Designing a nanobody against a RelE/StbE family toxin

A phenylalanine on one strand of the target offered a binder two kinds of contact: a backbone available for hydrogen bonding and an aromatic ring to pack against. The target was an mRNA interferase toxin of the RelE/StbE family, from a type II toxin-antitoxin system of Bacteroidota, and the binder was a nanobody. All structures and binding outcomes here are predictions, with no affinity measurements behind them.

The target sequence, possibly one domain of the protein: MHMYSIEFTRNALKSLKKIDLVYQRLIIEKIEALQINPHESGNVKALKGVSGYYRLRVADYRVIYELNNNMLVILIIDINHRKDVYR

The starting nanobody: QVQLQESGGGLVQPGGSLRLSCAASGFIFSLFAMGWVRQAPGEGREWVSAIRARSGETYYADSVKGRFTIARDNVKNTLYLLMDSLKSDDTAVYYCARALTYDGDSVDDYYYWGQGTQVTVSS

Modelled complex:
Amino acid sequence: MHMYSIEFTRNALKSLKKIDLVYQRLIIEKIEALQINPHESGNVKALKGVSGYYRLRVADYRVIYELNNNMLVILIIDINHRKDVYR
Amino acid sequence: QVQLQESGGGLVQPGGSLRLSCAASGFIFSLFAMGWVRQAPGEGREWVSAIRARSGETYYADSVKGRFTIARDNVKNTLYLLMDSLKSDDTAVYYCARALTYDGDSVDDYYYWGQGTQVTVSS
Repeated sequence: MHMYSIEFTRNALKSLKKIDLVYQRLIIEKIEALQINPHESGNVKALKGVSGYYRLRVADYRVIYELNNNMLVILIIDINHRKDVYR
Repeated sequence: QVQLQESGGGLVQPGGSLRLSCAASGFIFSLFAMGWVRQAPGEGREWVSAIRARSGETYYADSVKGRFTIARDNVKNTLYLLMDSLKSDDTAVYYCARALTYDGDSVDDYYYWGQGTQVTVSS
């Protein structure tokens, strides 16, 4: 069984710290679950057109991460709110 | 729940030695970079040392390089800071901390913190 390390970019960690503490804890919990199963979740999708990049949905937040299978690293690149409004 | 508990602080004379310990629980200890951060009276927090998860590579602030040694025991889930040649400037509360970033060489890289242990170097 593969165990992935998790690393945040400084930008992603800064974004996390701006979120309400309850959701910070939930986001971290869901990110840490990726350490065992980075693909098999109803909340993960591969980003189209960008190999190695994925989106994890946690409540109203989207976590963008890169998966490096050679190094066994999950790199958290960005955390944003899904409240992007379209016409 | 992530828990970090420091111990081993105390009063010591200049030139003396101390070993700090940090018992960790609530996470897979071996998969995370860990560090020590200190705060002297009336000052901000200062990064001291870090040790990486996979490589075990160690890093030190210039102020402690050559005098302090960070180590980890992944079986006992314990982080250590061995402090030699202590100076009055080393007087501070020392915090064990878990990094979320790769670098771990800035206070801002740390998310989870212990309660701290007091180190006092008497002049």

Numbering runs sequentially along each chain and follows no antibody scheme. Substitutions were all in the nanobody, and each variant was made from and compared with the best design so far, called the template.

The first variant was L100F/Y102L, in the CDR3 loop. Leu100 had made a backbone-to-backbone hydrogen bond with target Phe8 and packed against Phe8 and Leu13, while Tyr102 had rested on target Glu7. The pair was predicted to be harmless but no better, so the template stayed. Phe100 additionally reached target Leu16 and Ile28, and Leu102 still met Glu7, but binder Thr101 and Asp103 lost their contacts with target Arg10. The gains and losses may have cancelled.

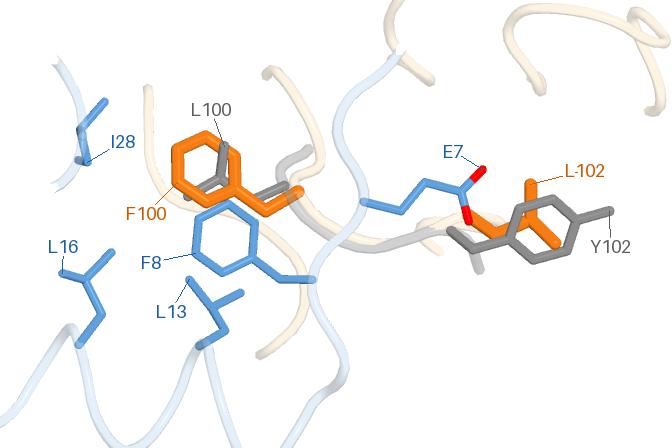
L100F/Y102L beside target Glu7, Phe8, Leu13, Leu16 and Ile28, with old side chains in gray, new ones in orange and target residues in blue. In every panel, a dashed line is a polar contact in that particular model; the text goes by what most predictions agree on, which may be fewer bonds.

L100G removed the side chain that had lain against target Phe8 and Leu13. This variant scored above the template and replaced it. Gly100 kept the backbone bond, which needs no side chain. Binder Phe32 gained contact with target Ile6 and Gln35, and binder Arg54 bonded to the backbone of target Met3, although links from Asp103 to target Arg10 and from Tyr111 to target Gln24 disappeared. Glycine may have let the nanobody settle differently against the site.

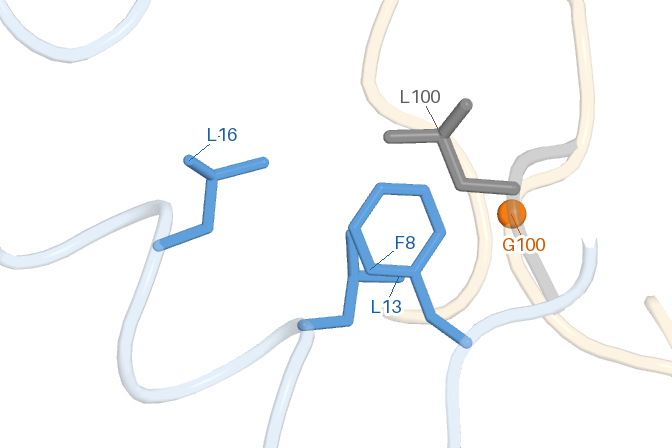
L100G with target Phe8, Leu13 and Leu16.

In CDR2, R54L replaced the arginine that had hydrogen-bonded to the target backbone at Met3 and Leu72. It was predicted to weaken binding greatly. No reliable model of the complex emerged, so there were no new contacts to inspect. A leucine side chain cannot donate hydrogen bonds, and its greasy bulk may have suited those polar backbone groups poorly.

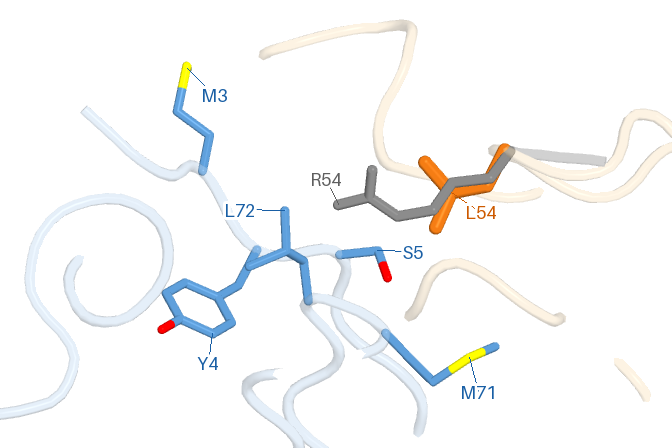
R54L laid onto the template's pose, near target Met3, Ser5 and Leu72.

L31I/R54K/T101P changed all three loops. Leu31, in CDR1, had touched target Met3 and Ser5, Arg54 had bonded to the target backbone, and Thr101 had leaned on target Arg10. The variant scored far below the template and could not be placed with confidence. Isoleucine's different branching, lysine's smaller bonding group or proline's rigid backbone could each have been responsible.

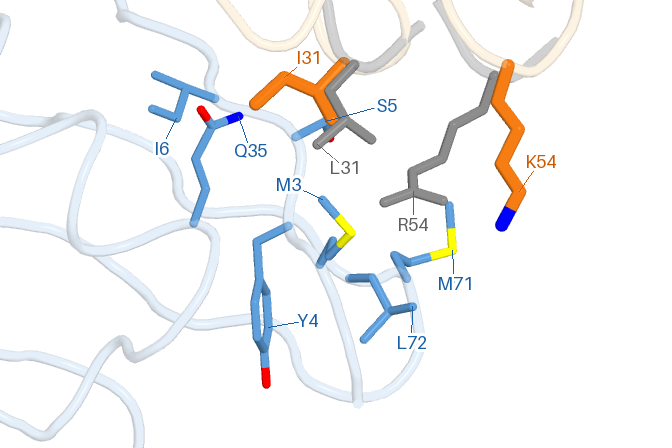
L31I and R54K laid onto the template's pose, near target Met3, Ser5, Gln35 and Leu72.

L31N put a polar amide where leucine had packed against target Met3 and Ser5. This substitution was expected to reduce affinity sharply, and the binding pose became uncertain. Asparagine is close to leucine in size, so the likely cost was the loss of a nonpolar surface beside the methionine.

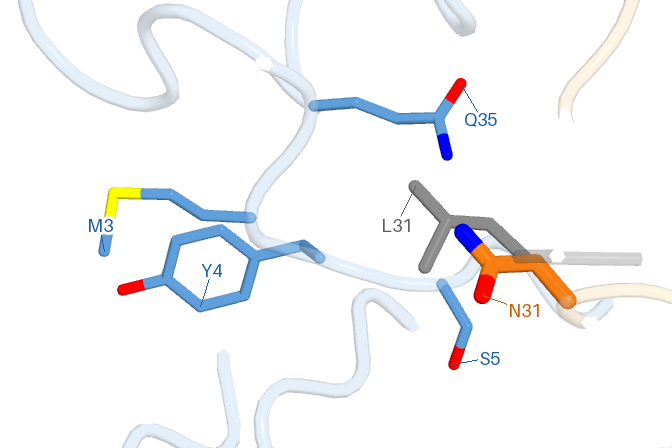
L31N with target Met3, Tyr4, Ser5 and Gln35.

R54D/R98W exchanged two arginines, the first bonded to the target backbone and the second, in CDR3, paired with target Glu32. The combination was predicted to be very harmful and gave no dependable pose. Aspartate cannot donate to backbone carbonyls and tryptophan cannot form a salt bridge, so either loss could have mattered.

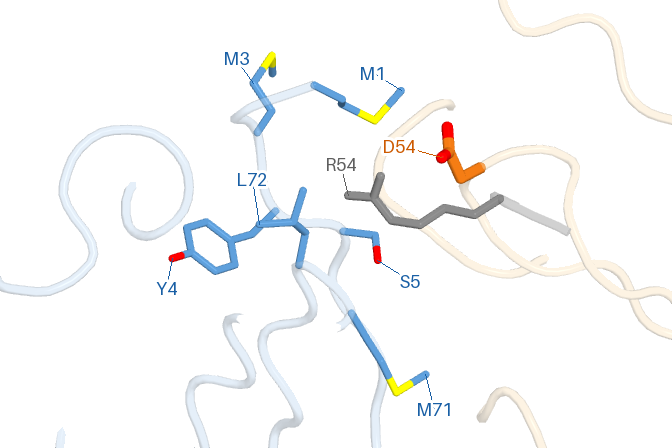
R54D with target Met3, Tyr4, Ser5, Met71 and Leu72.

Next came I28V/R54H/D109S. Ile28 had touched target Met3, Arg54 had bonded to target Met3 and Leu72, and Asp109 had formed a salt bridge with target Arg10. Predicted binding weakened greatly, and the model found no convincing placement. Every side chain became shorter and two charges were probably lost, but those effects could not be separated.

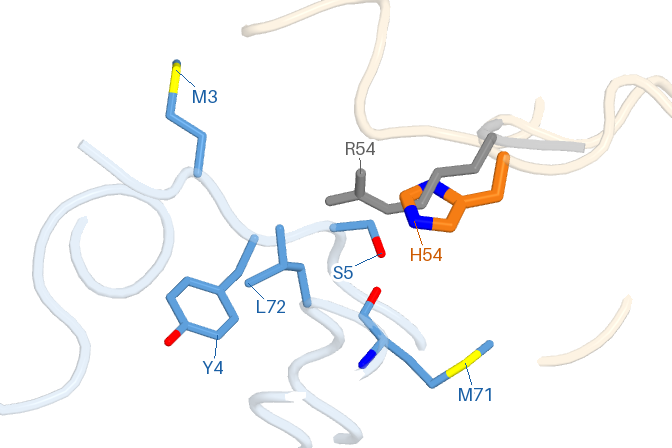
R54H laid onto the template's pose, near target Met3, Ser5 and Leu72.

In F32T/Y102R/S106D, binder Phe32 had packed against target Ile6, Glu32 and Gln35, Tyr102 had lain on target Glu7, and Ser106 had only grazed target Arg10. The set was expected to enhance affinity and became the template. Thr32 made no lasting contact, Arg102 still packed against Glu7, and Asp106 remained at the fringe of Arg10. Binder Thr101 and Tyr112 lost their packing against target Arg10 and Ile28, respectively. These contacts did not explain the gain. Each new charge lay near an opposite one on the target, so electrostatic attraction may have helped even without a new salt bridge.

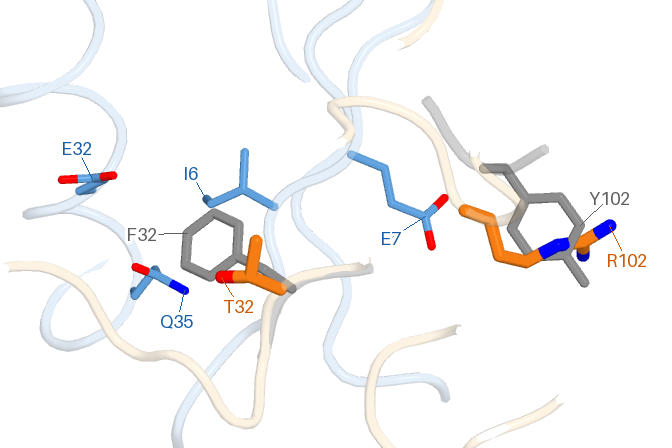
F32T and Y102R with target Ile6, Glu7, Glu32 and Gln35.

G100H added a ring where glycine had offered only its backbone bond to target Phe8. It scored below the template. His100 kept that bond and packed against target Phe8 and Leu13, while binder Tyr111 left those residues for target Gln24. The two side chains apparently competed for one nonpolar patch, which the fairly polar histidine may have filled less well.

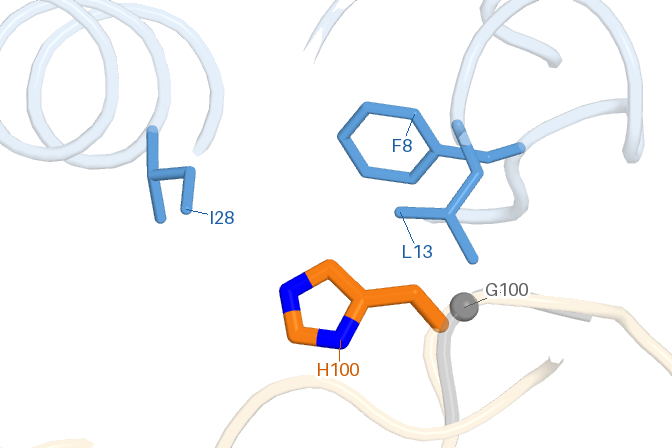
G100H with target Phe8, Leu13 and Ile28.

L31S/G100L/R102F altered the leucine on target Met3 and Ser5, the glycine bonded to target Phe8, and the arginine on target Glu7. A large reduction in affinity was predicted. Ser31 retained Ser5 but lost Met3, Leu100 took over Phe8 and Leu13 from binder Tyr111, and Phe102 stayed on Glu7. A polar residue at position 31 was a plausible cause, given L31N, although losing the charge beside Glu7 may also have contributed.

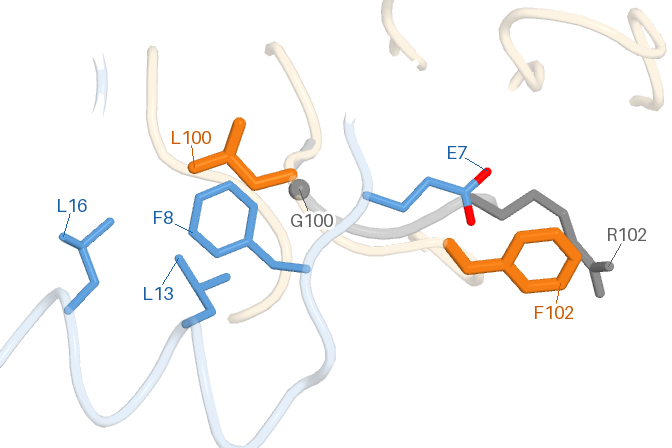
G100L and R102F with target Glu7, Phe8, Leu13 and Leu16.

R54M placed a flexible, uncharged chain where arginine had bonded to the backbone of target Met3 and Leu72. It was predicted to be harmful. Met54 found no stable partner on the target, which suggested that it gave up the hydrogen bonds and kept much of the bulk with nothing in return.

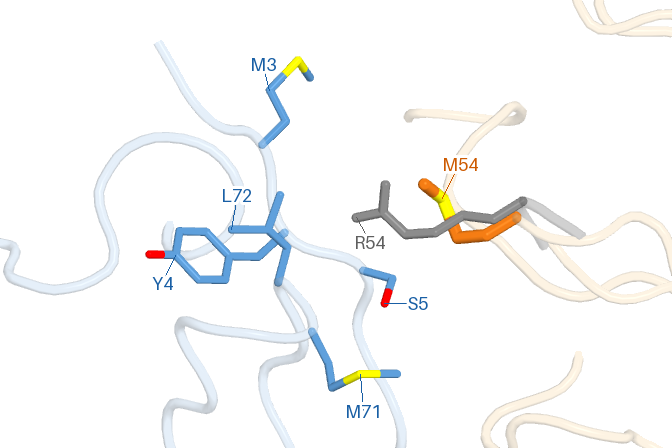
R54M with target Met3, Tyr4, Ser5, Met71 and Leu72.

D109T/Y110H changed neighbors in CDR3. Asp109 had paired with target Arg10, and Tyr110 had made a backbone hydrogen bond to target Lys17. The variant scored far below the template, with no trustworthy pose. Losing the salt bridge was one likely cost, though histidine could also have disturbed the loop.

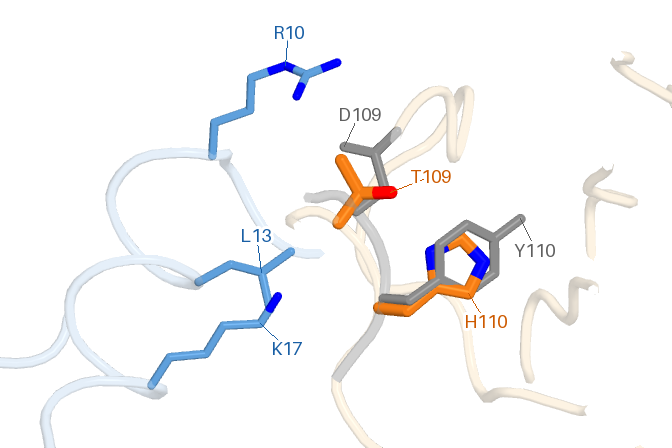
D109T/Y110H with target Arg10, Leu13 and Lys17.

Before L31W/D108N/Y111W, Leu31 had touched target Met3 and Ser5, Asp108 had made a backbone hydrogen bond to target Lys17, and Tyr111 had covered target Phe8, Leu13 and Ile28. Together the substitutions were expected to reduce affinity severely. The complex could not be modelled reliably, perhaps because the larger tryptophans did not fit, but no single change could be blamed.

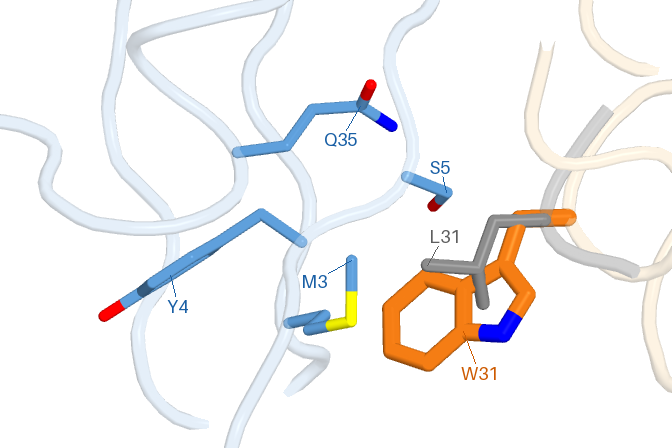
L31W with target Met3, Tyr4, Ser5 and Gln35.

T101L/R102F/D106G lay wholly within CDR3. Thr101 had brushed target Phe8, Arg10 and Leu13, Arg102 had rested on target Glu7, and Asp106 had just reached Arg10. This set was predicted to weaken binding greatly and left the pose unresolved. It removed two charges that complemented the target, and the new glycine may also have loosened the loop.

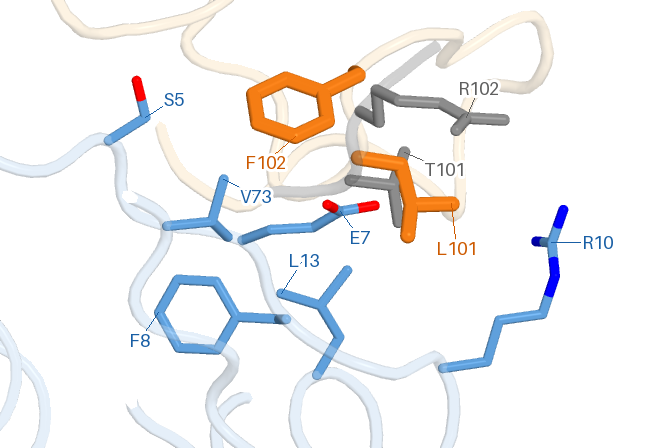
T101L and R102F with target Glu7, Phe8, Arg10 and Leu13.

R102K/Y111D replaced the arginine on target Glu7 and the tyrosine on target Phe8, Leu13 and Ile28. It scored far below the template, and no credible complex was found. Lysine preserved the positive charge, so suspicion fell mainly on Asp111, since burying a carboxylate against nonpolar residues is costly. Neither substitution was tested alone.

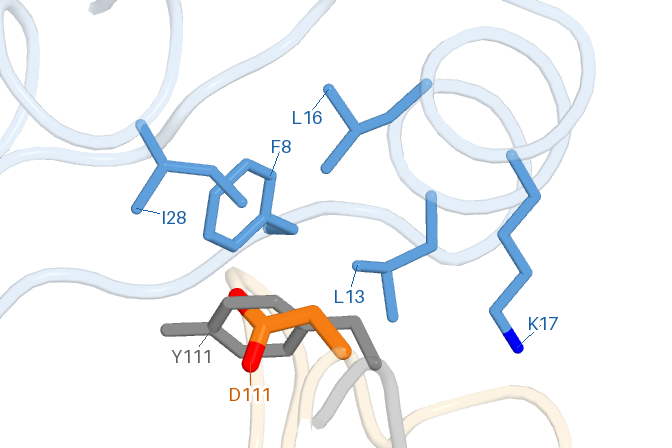
Y111D laid onto the template's pose, near target Phe8, Leu13, Lys17 and Ile28.

R54G/G100L removed the side chain bonded to target Met3 and Leu72 and restored leucine where glycine had bonded to target Phe8. The pair was predicted to be helpful and became the template. Gly54 had no persistent contact. Leu100 kept the backbone bond and covered target Phe8 and Leu13, while binder Tyr111 shifted to target Lys17 and Gln24, hydrogen-bonding to the latter. Glycine at 54 may have avoided the cost of a bulky side chain with no bonds to make. Because Gly100 had earlier scored above Leu100, the preference there may depend on the rest of the binder, or Gly54 may have outweighed a cost of leucine.

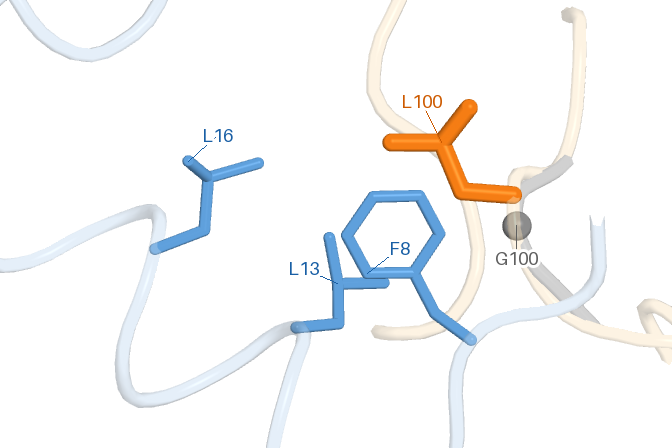
G100L with target Phe8, Leu13 and Leu16.

G54R/R102Y/D106S brought back three starting residues. Gly54 had lacked a steady partner, Arg102 had packed against target Glu7, and Asp106 had skimmed target Arg10. The variant was expected to reduce affinity. Yet Arg54 regained its bonds to target Met3 and Leu72, Tyr102 met Glu7, and binder Thr101 and Asp103 re-engaged Arg10. The added contacts could not account for the result, though a poorer charge match at 102 and 106 might.

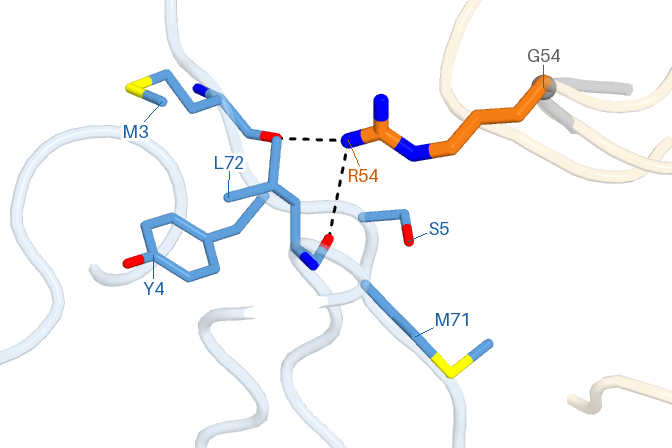
G54R with target Met3, Tyr4, Ser5, Met71 and Leu72.

The best design was therefore the template produced by R54G/G100L. With Leu100 restored, it differed from the start by F32T/R54G/Y102R/S106D. It scored far above the starting nanobody, and its interface was predicted with confidence.

The final sequence: QVQLQESGGGLVQPGGSLRLSCAASGFIFSLTAMGWVRQAPGEGREWVSAIRAGSGETYYADSVKGRFTIARDNVKNTLYLLMDSLKSDDTAVYYCARALTRDGDDVDDYYYWGQGTQVTVSS

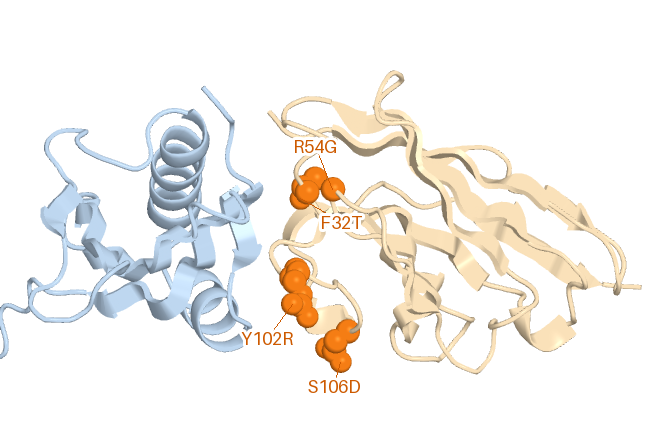
The final complex, with the target in pale blue, the nanobody in pale orange and the side chains that differ from the start as orange spheres.

The predictions favored an interface carried mainly by CDR3. Binder position 100 bonded through its backbone to target Phe8, with leucine or glycine serving in different backgrounds, while Tyr111 supplied an aromatic ring against the target's helices. Around them, binder Asp105 and Asp109 paired with target Arg10, binder Arg98 paired with target Glu32, and positions 108 and 110 made backbone bonds to target Lys17. Arg102 and Asp106, each near an opposite target charge, were favored as a group with the small Thr32. In CDR1, the best design kept nonpolar Ile28 and Leu31 against target Met3 and Ser5.

The predictions disfavored a polar residue at 31, histidine at 100, and leucine or methionine at 54, where arginine did better than either and glycine was favored together with Leu100. Variants that replaced Arg98, Asp109 or Tyr111 all scored far lower, always alongside other substitutions, so the cautious choice is to keep those two charges and that tyrosine.